Mutations in a helical minibinder against a DUF434 domain-containing protein

The starting design was a 66-residue minibinder that laid its second and third helices against a largely helical face of its target, a DUF434 domain-containing protein from Methanobacteriales. All structures and outcomes described here were computed, and none was tested by experiment.

Target sequence: MSGHYLLDQTQRNYLARKVSSDHTARRRRSRLLVFEDLKGETILVDGYNVLITLESLLYHSDTVLESDDGVLRDTQAVFGKYRPHEDTLSVLDTLMDFLIQAEIKELHFFYDRPVSRSGELAQLTRAVLRKHHLPGEANTTPYVDRELANSGDEVVATSDGPLMDRVKRVVDLPGLIRNRSKISD

Starting binder sequence: SHEERLQRIKAQVEKVTETQTPKEAAKTFFKMLMAVLAEDDPNEKASTDLQDQVLKNAAKAKALAQ

Modelled complex:
């Protein structure tokens, strides 16, 4: 029987993996909310994920890349090593100023409790929410992914691929902030 | 008392502003902010006023350090 028409098993496996990867990227891109979608919404933030990426965008932009799924990701950050510092305040201010411009309803942060000083970061976040008069909360939990995946209709801010696939509505806040800075120039 | 703490914080802010560069001051005010957050009862109006005062100065110093 002709071998000219048949792919071997290795070739078939490669093609199946390649096609699945491309489909996943297109699906994620099509699901990302835009700035105008945020009006009146409650935003649930994957805390360290968003803050680390936004800090890198603002202060270390060469460590940030747009992945194939359209989401901005920090390529150098090591989860768990982040600690609150003076730039953290500027990052939170930038994020909240942006979300106030988007006219969101509420903003809730979820920080991974095992990360050192996460309680202090939650306290700082609550103080910045109060400064901006922005309804919301900031809490630590050992189950950030699970709590965000149980989000009903709320918008989840994260760049974690598996989490994006598990939530109903998703936004890339660092990516939106980058894009509006370019437009406002 | 709360009034005494507020006056000490205000005196510290004035001293930092007079004696430190904006870059140094941003770090100092951030440390002061974290200390106030750790000590104060978030349900008291006076505590949130102290937090807001230090937060405002930390943000101002950071902007000047740029």
């Amino acid at each position: 029987m002709s071998g000219h028409y048949l792919l071997d098993q290795t070739q078939r496996n490669y093609l199946a993996r390649k096609v699945s990867s491309d489909h996943t990227a297109r699906r994620r891109r099509s699901r990302l909310l835009v700035f105008e979608d945020l009006k009146g919404e409650t935003i649930l933030v994957d805390g360290y994920n968003v803050l680390i990426t936004l800090e890198s965008l603002l202060y270390h932009s060469d460590t940030v890349l747009e992945s194939d799924d359209g989401v901005l990701r920090d390529t150098q950050a090591v989860f768990g090593k982040y600690r609150p510092h003076e730039d953290t305040l500027s990052v939170l201010d930038t994020l909240m100023d942006f979300l106030i411009q988007a006219e969101i309803k509420e903003l809730h942060f979820f920080y991974d409790r095992p990360v050192s000083r996460s309680g202090e970061l939650a306290q700082l976040t609550r103080a910045v929410l109060r400064k901006h008069h922005l309804p919301g909360e900031a809490n630590t939990t050992p189950y950030v992914d699970r709590e965000l995946a149980n989000s009903g209709d709320e918008v989840v801010a994260t760049s974690d691929g598996p989490l994006m696939d598990r939530v109903k509505r998703v936004v890339d806040l660092p990516g939106l902030i980058r894009n509006r800075s370019k437009i406002s120039d | 008392s709360h009034e005494e703490r507020l006056q000490r914080i205000k005196a510290q802010v004035e001293k930092v502003t007079e004696t430190q560069t904006p870059k140094e001051a941003a770090k100092t005010f951030f440390k002061m902010l974290m200390a106030v957050l750790a000590e104060d009862d978030p349900n008291e109006k006076a505590s949130t006023d102290l937090q807001d005062q230090v937060l405002k100065n930390a943000a101002k110093a950071k902007a000047l350090a740029q």

On the binder's second helix, Lys27, Phe30, Met34 and Leu37 lay along the target's Pro84 to Glu86 and Glu120 to Leu124. On the third, Thr48, Gln51 and Asp52 gathered around target Arg130, Leu55 rested near target Leu89, and Lys62 formed a salt bridge with target Asp87. Each mutant was built on, and compared with, the best design up to that point, called the parent.

The first mutation, F30K, replaced a binder ring that packed against the target's Pro84, His85, Glu86 and Leu124. It was predicted to weaken binding greatly. No reliable pose emerged, probably because a flexible, charged chain could not replace a broad hydrophobic surface.

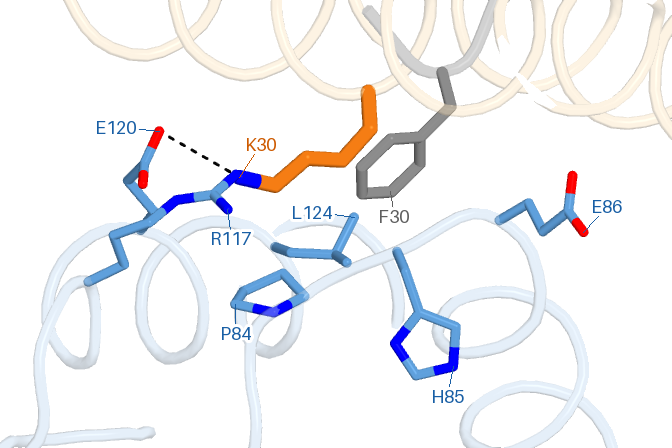
F30K near target Pro84, His85, Glu86 and Leu124, with the old side chain gray, the new one orange and target residues blue. The close-ups each come from a single predicted structure, whose polar contacts are dashed; the text counts only contacts that most of the models share.

L37Y altered a leucine that lay against target Leu124 and hydrogen-bonded through its backbone to target Gln123. Once it was introduced, the modelled interaction weakened. The binder's placement became uncertain, suggesting that tyrosine was too bulky for the site.

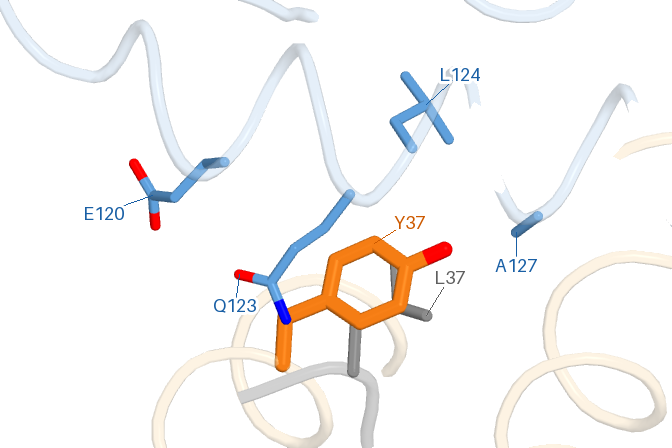
L37Y beside target Glu120, Gln123, Leu124 and Ala127.

L64E changed a residue near the binder's C-terminus that had no lasting contact with the target. It rendered the binder more potent in the prediction, and the mutant became the parent. Glu64 also stayed clear of the target, so the contacts did not explain the gain.

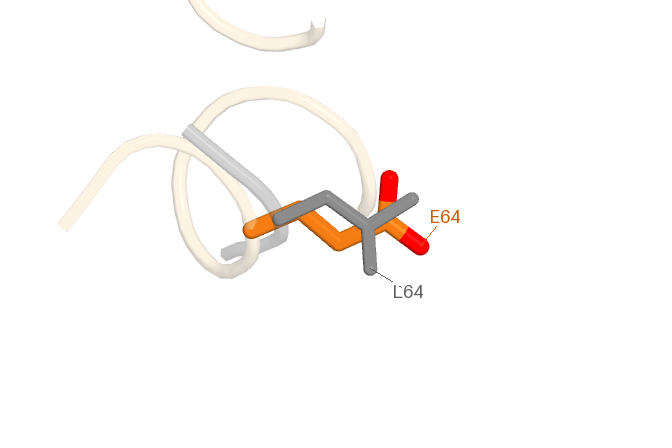
L64E, with no target residue near enough to be drawn.

A58K lengthened an alanine that only grazed target Leu89. The mutation was computed to weaken binding severely. The complex could not be modelled with confidence, perhaps because a long, charged side chain fitted poorly beside that leucine.

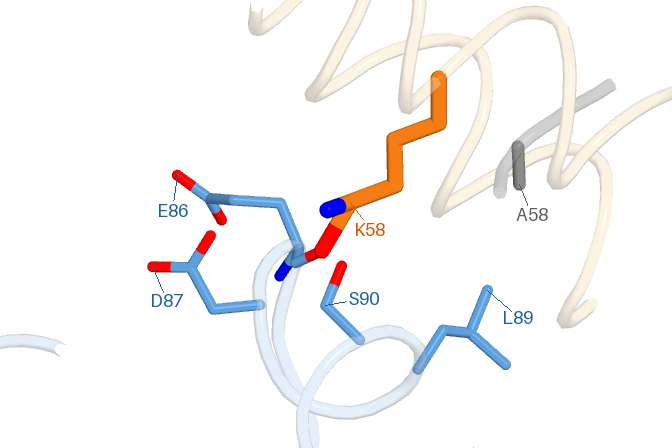
A58K near target Glu86, Asp87, Leu89 and Ser90.

E44L removed a charge from the third helix, at a position without steady target contact. With leucine in place, the predicted interaction was far weaker. There was no dependable pose, and the parent's contacts offered no clear reason.

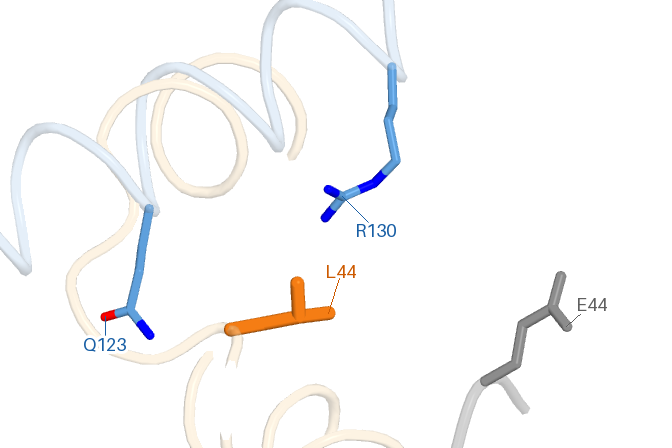
E44L laid onto the parent's pose, near target Gln123 and Arg130.

L55Y enlarged a leucine that sat against the target's Leu89, Ala127, Val128 and Lys131. It made the binder a stronger one in the model and was carried forward. Tyr55 kept all those contacts except Ala127, which binder Leu37 picked up, and added a hydrogen bond to target Asp93. The ring probably preserved the packing while its hydroxyl reached a polar partner.

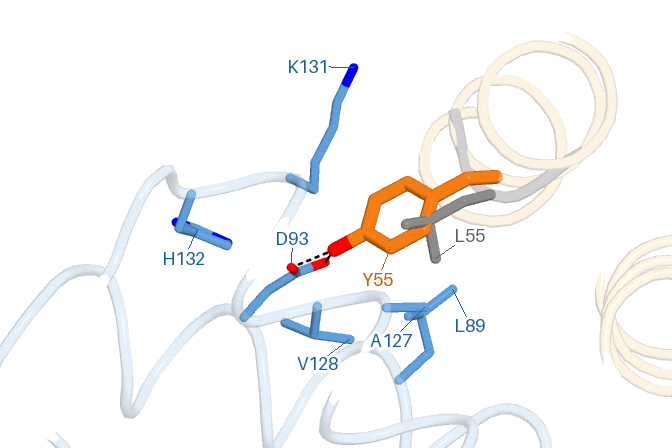
L55Y among target Leu89, Asp93, Ala127, Val128 and Lys131.

A58K was then made in the Tyr55 parent, where the alanine still brushed target Leu89. Predicted binding fell steeply. Again no pose was trustworthy, consistent with a position unsuited to lysine in either background.

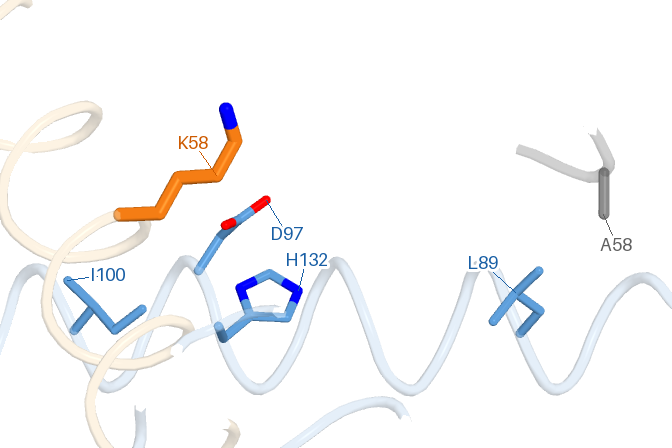
A58K laid onto the parent's pose, near target Leu89, Asp97, Ile100 and His132.

The next mutant combined A38Q, at an alanine just touching target Gln123, with E44L, at the glutamate that lacked a steady partner. Once both were introduced, the modelled interaction weakened sharply. The pose was unresolved. Since E44L had been damaging alone, little could be inferred about Gln38.

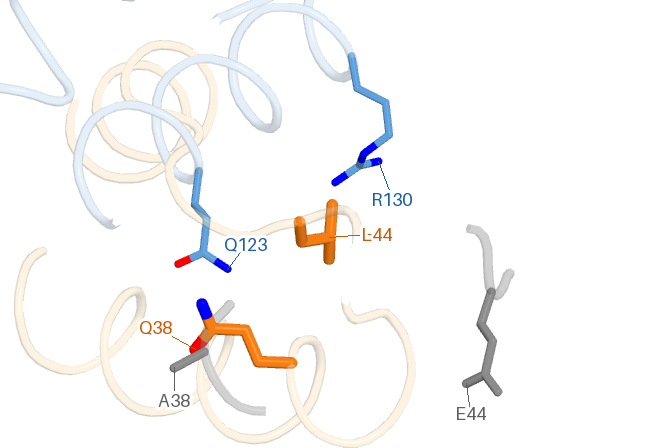
A38Q and E44L laid onto the parent's pose, near target Gln123 and Arg130.

Q51M and D52T together replaced the binder's hydrogen bond and salt bridge to target Arg130. The pair rendered the binder more potent by prediction, and both were kept. The pose shifted, with Met51 packing against target Leu89 and Lys131 and Thr52 making no lasting contact. Binder Ala26 and Val54 reached target Glu86, and Val54 also met Leu89, while Tyr55 lost its hold on the target's Leu89, Asp93 and Val128. New nonpolar packing may have outweighed the lost polar bonds, although this mutant could not separate the two mutations.

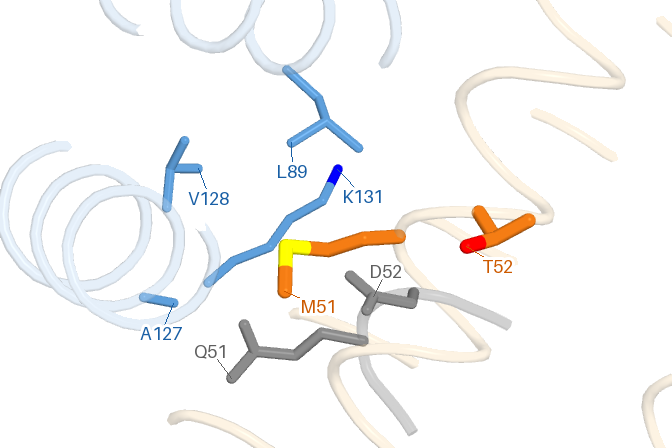
Q51M and D52T, with the old binder laid onto the new pose, near target Leu89, Ala127, Val128 and Lys131.

K45E and K56E reversed the charges of two binder lysines, neither in steady contact with the target. Together they were predicted to weaken binding considerably. Glu45 found no partner and Glu56 only skimmed target Lys131. The binder moved, regaining Tyr55's contacts with target Leu89 and Asp93 but losing the Met51 packing. The added negative charge may have suited this acid-rich face poorly, though neither mutation was tested alone.

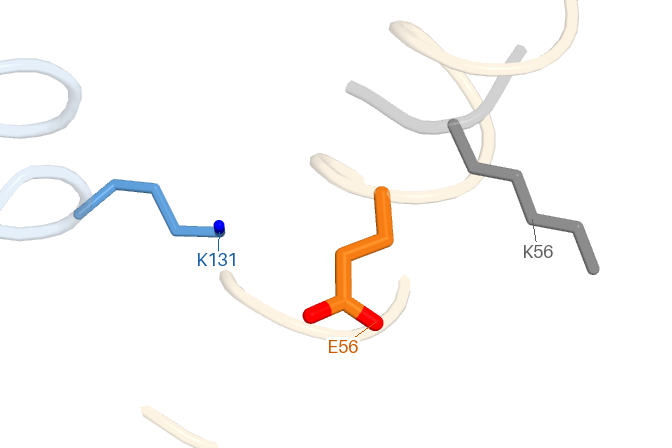
K56E, with the old binder laid onto the new pose, beside target Lys131.

K27R and L33F changed a lysine resting on target Glu86 and a leucine at the fringe of target Leu124. With both present, the computed interaction became much weaker. Arg27 formed a salt bridge with Glu86 and Phe33 packed on Leu124, but binder Leu37 lost Leu124 and leaned on target Gln123. The new ring may have displaced a better-fitting neighbor, but the loss could not be assigned to either mutation.

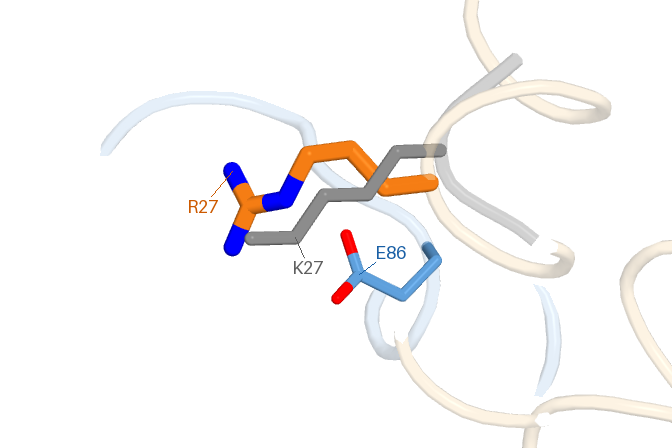
K27R beside target Glu86.

F30T shortened the side chain that still spanned the target's Pro84, His85, Glu86 and Leu124. It left the binder far less potent in the model. No convincing pose was found, and threonine was presumably too small to bridge the target's loop and helix.

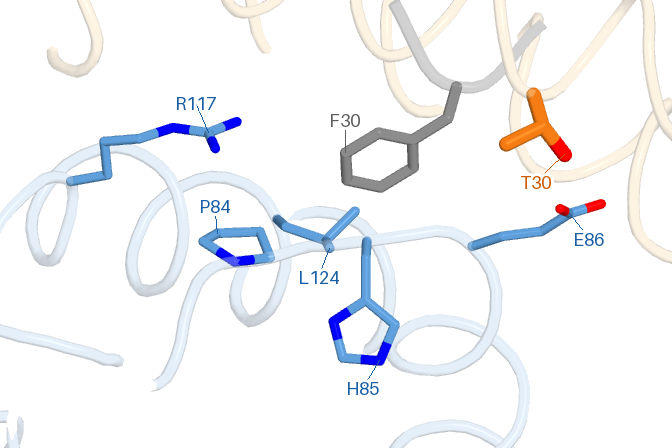
F30T facing target Pro84, His85, Glu86 and Leu124.

F30S removed the same ring and was paired with A38L, at the alanine bordering target Gln123. This combination was expected to weaken binding drastically. It gave no settled pose. Loss of the ring could have sufficed, given the earlier mutants, so the effect of Leu38 remained unknown.

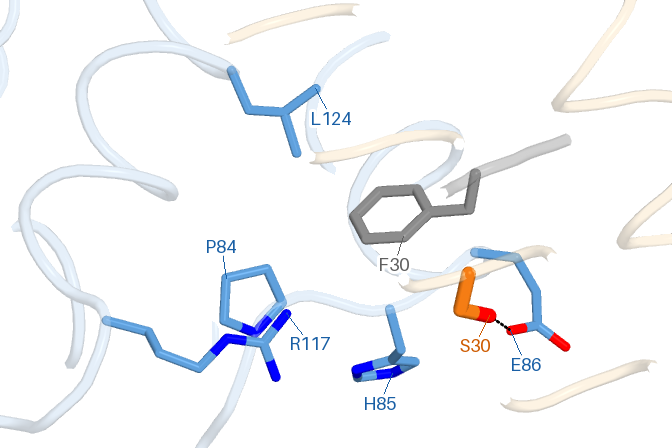
F30S facing target Pro84, His85, Glu86 and Leu124.

L37Y was revisited in a parent whose leucine touched target Ala127 as well as Gln123 and Leu124. Once tyrosine was introduced, the predicted interaction weakened, this time by a wide margin. The pose was again uncertain, in keeping with limited room against the target helix.

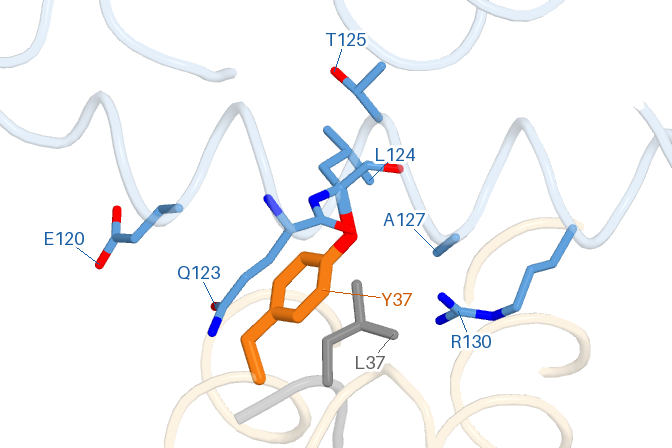
L37Y against target Gln123, Leu124 and Ala127.

M51V trimmed the methionine that packed on target Leu89 and Lys131. It rendered the binder less potent in the computation. Val51 made no steady contact, and the pose shifted so that binder Ala26 and Val54 lost their packing while Tyr55 returned to the target's Leu89, Asp93 and Val128. Methionine's reach therefore seemed to support the parent's pose, since Thr52 was present in both designs.

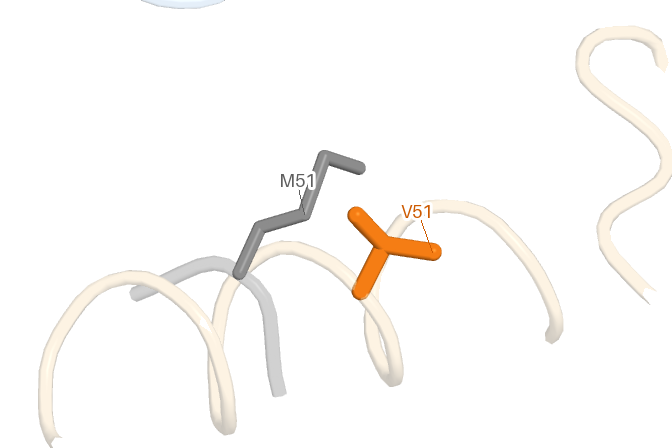
M51V, with the old binder laid onto the new pose and no target residue near enough to be drawn.

A26F placed a ring where alanine lay against target Glu86. The mutation was predicted to weaken binding substantially. Phe26 still touched Glu86, but the binder shifted, separating its Val54 from target Glu86 and its Lys62 from target Tyr59. Tyr55 exchanged target Ser90 for Leu89 and Asp93. The ring probably prevented the close approach that alanine allowed.

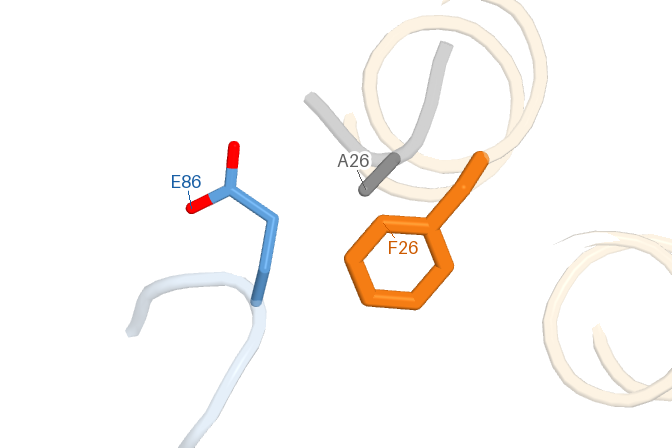
A26F beside target Glu86.

Y55L restored the original residue at a position where tyrosine now packed only on target Ser90. Once it was introduced, the modelled interaction strengthened, and the mutant became the parent. Leu55 packed against the target's Leu89, Ser90 and Asp93. Tyrosine had apparently suited the earlier pose, whereas the smaller leucine fitted the one adopted after Q51M and D52T.

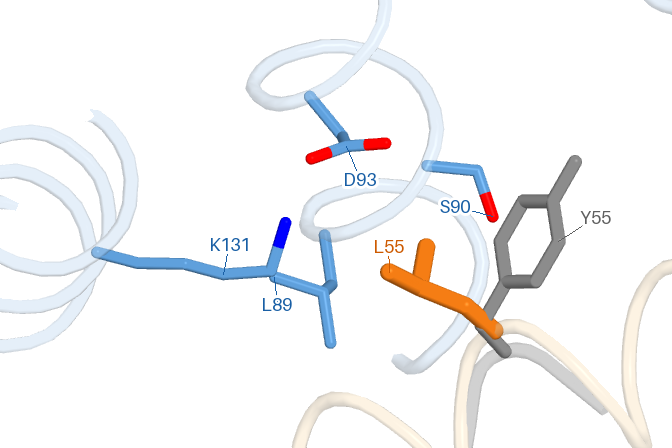
Y55L near target Leu89, Ser90, Asp93 and Lys131.

F30R and L55Y together replaced the ring over target Pro84, His85, Glu86 and Leu124 and the leucine on target Leu89, Ser90 and Asp93. They rendered the binder much less potent in the prediction. No reliable pose remained. Both probably contributed, since the mutant gave up the phenylalanine and undid the preceding gain.

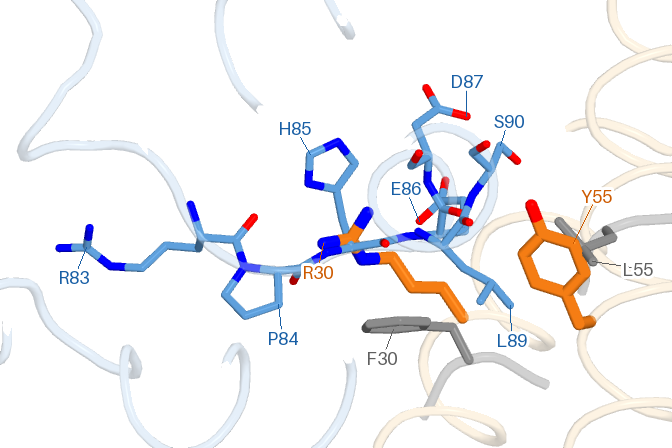
F30R and L55Y laid onto the parent's pose, near target Pro84, His85, Glu86, Leu89 and Ser90.

The best design overall was thus the Y55L mutant, which differed from the start by Q51M, D52T and L64E. Its interface was modelled with confidence, and its predicted binding was far better than that of the starting design.

Final binder sequence: SHEERLQRIKAQVEKVTETQTPKEAAKTFFKMLMAVLAEDDPNEKASTDLMTQVLKNAAKAKAEAQ

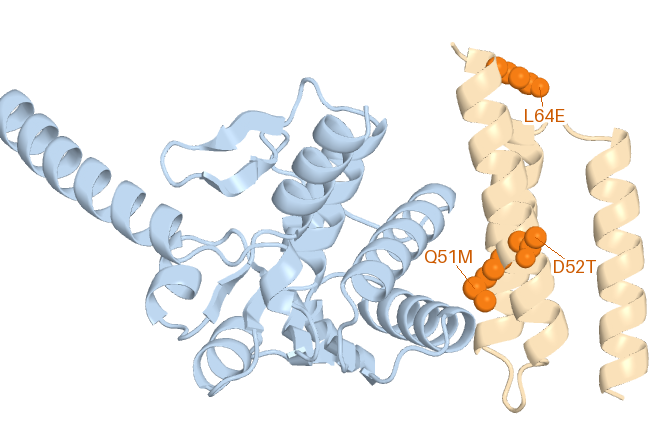
The final complex, with the target pale blue, the binder pale orange and side chains that differ from the start as orange spheres.

Overall, the predictions favored a hydrophobic core on the binder: phenylalanine at 30 across target Pro84 to Glu86 and Leu124, leucine at 37 against Leu124 and Ala127, and a long nonpolar methionine at 51 reaching the target's Leu89, Ala127, Val128 and Lys131. Binder Met34 and Val54, never varied, completed this surface. With Met51 and Thr52 present, leucine was preferred at 55, and alanine suited the close approaches at 26 and 58. At the edges, binder Lys62 paired with target Asp87, and Glu44 formed a salt bridge with target Arg130 in the final model, which may explain its earlier sensitivity. Glutamate was favored over leucine at 64, away from the interface.

The predictions argued against small polar or charged residues at binder position 30, rings at 26 and 37, lysine at 58, leucine at 44, valine at 51, and the pairs K45E with K56E and K27R with L33F. An extra hydrogen bond or salt bridge was no assurance of stronger predicted binding when it came at the expense of close packing.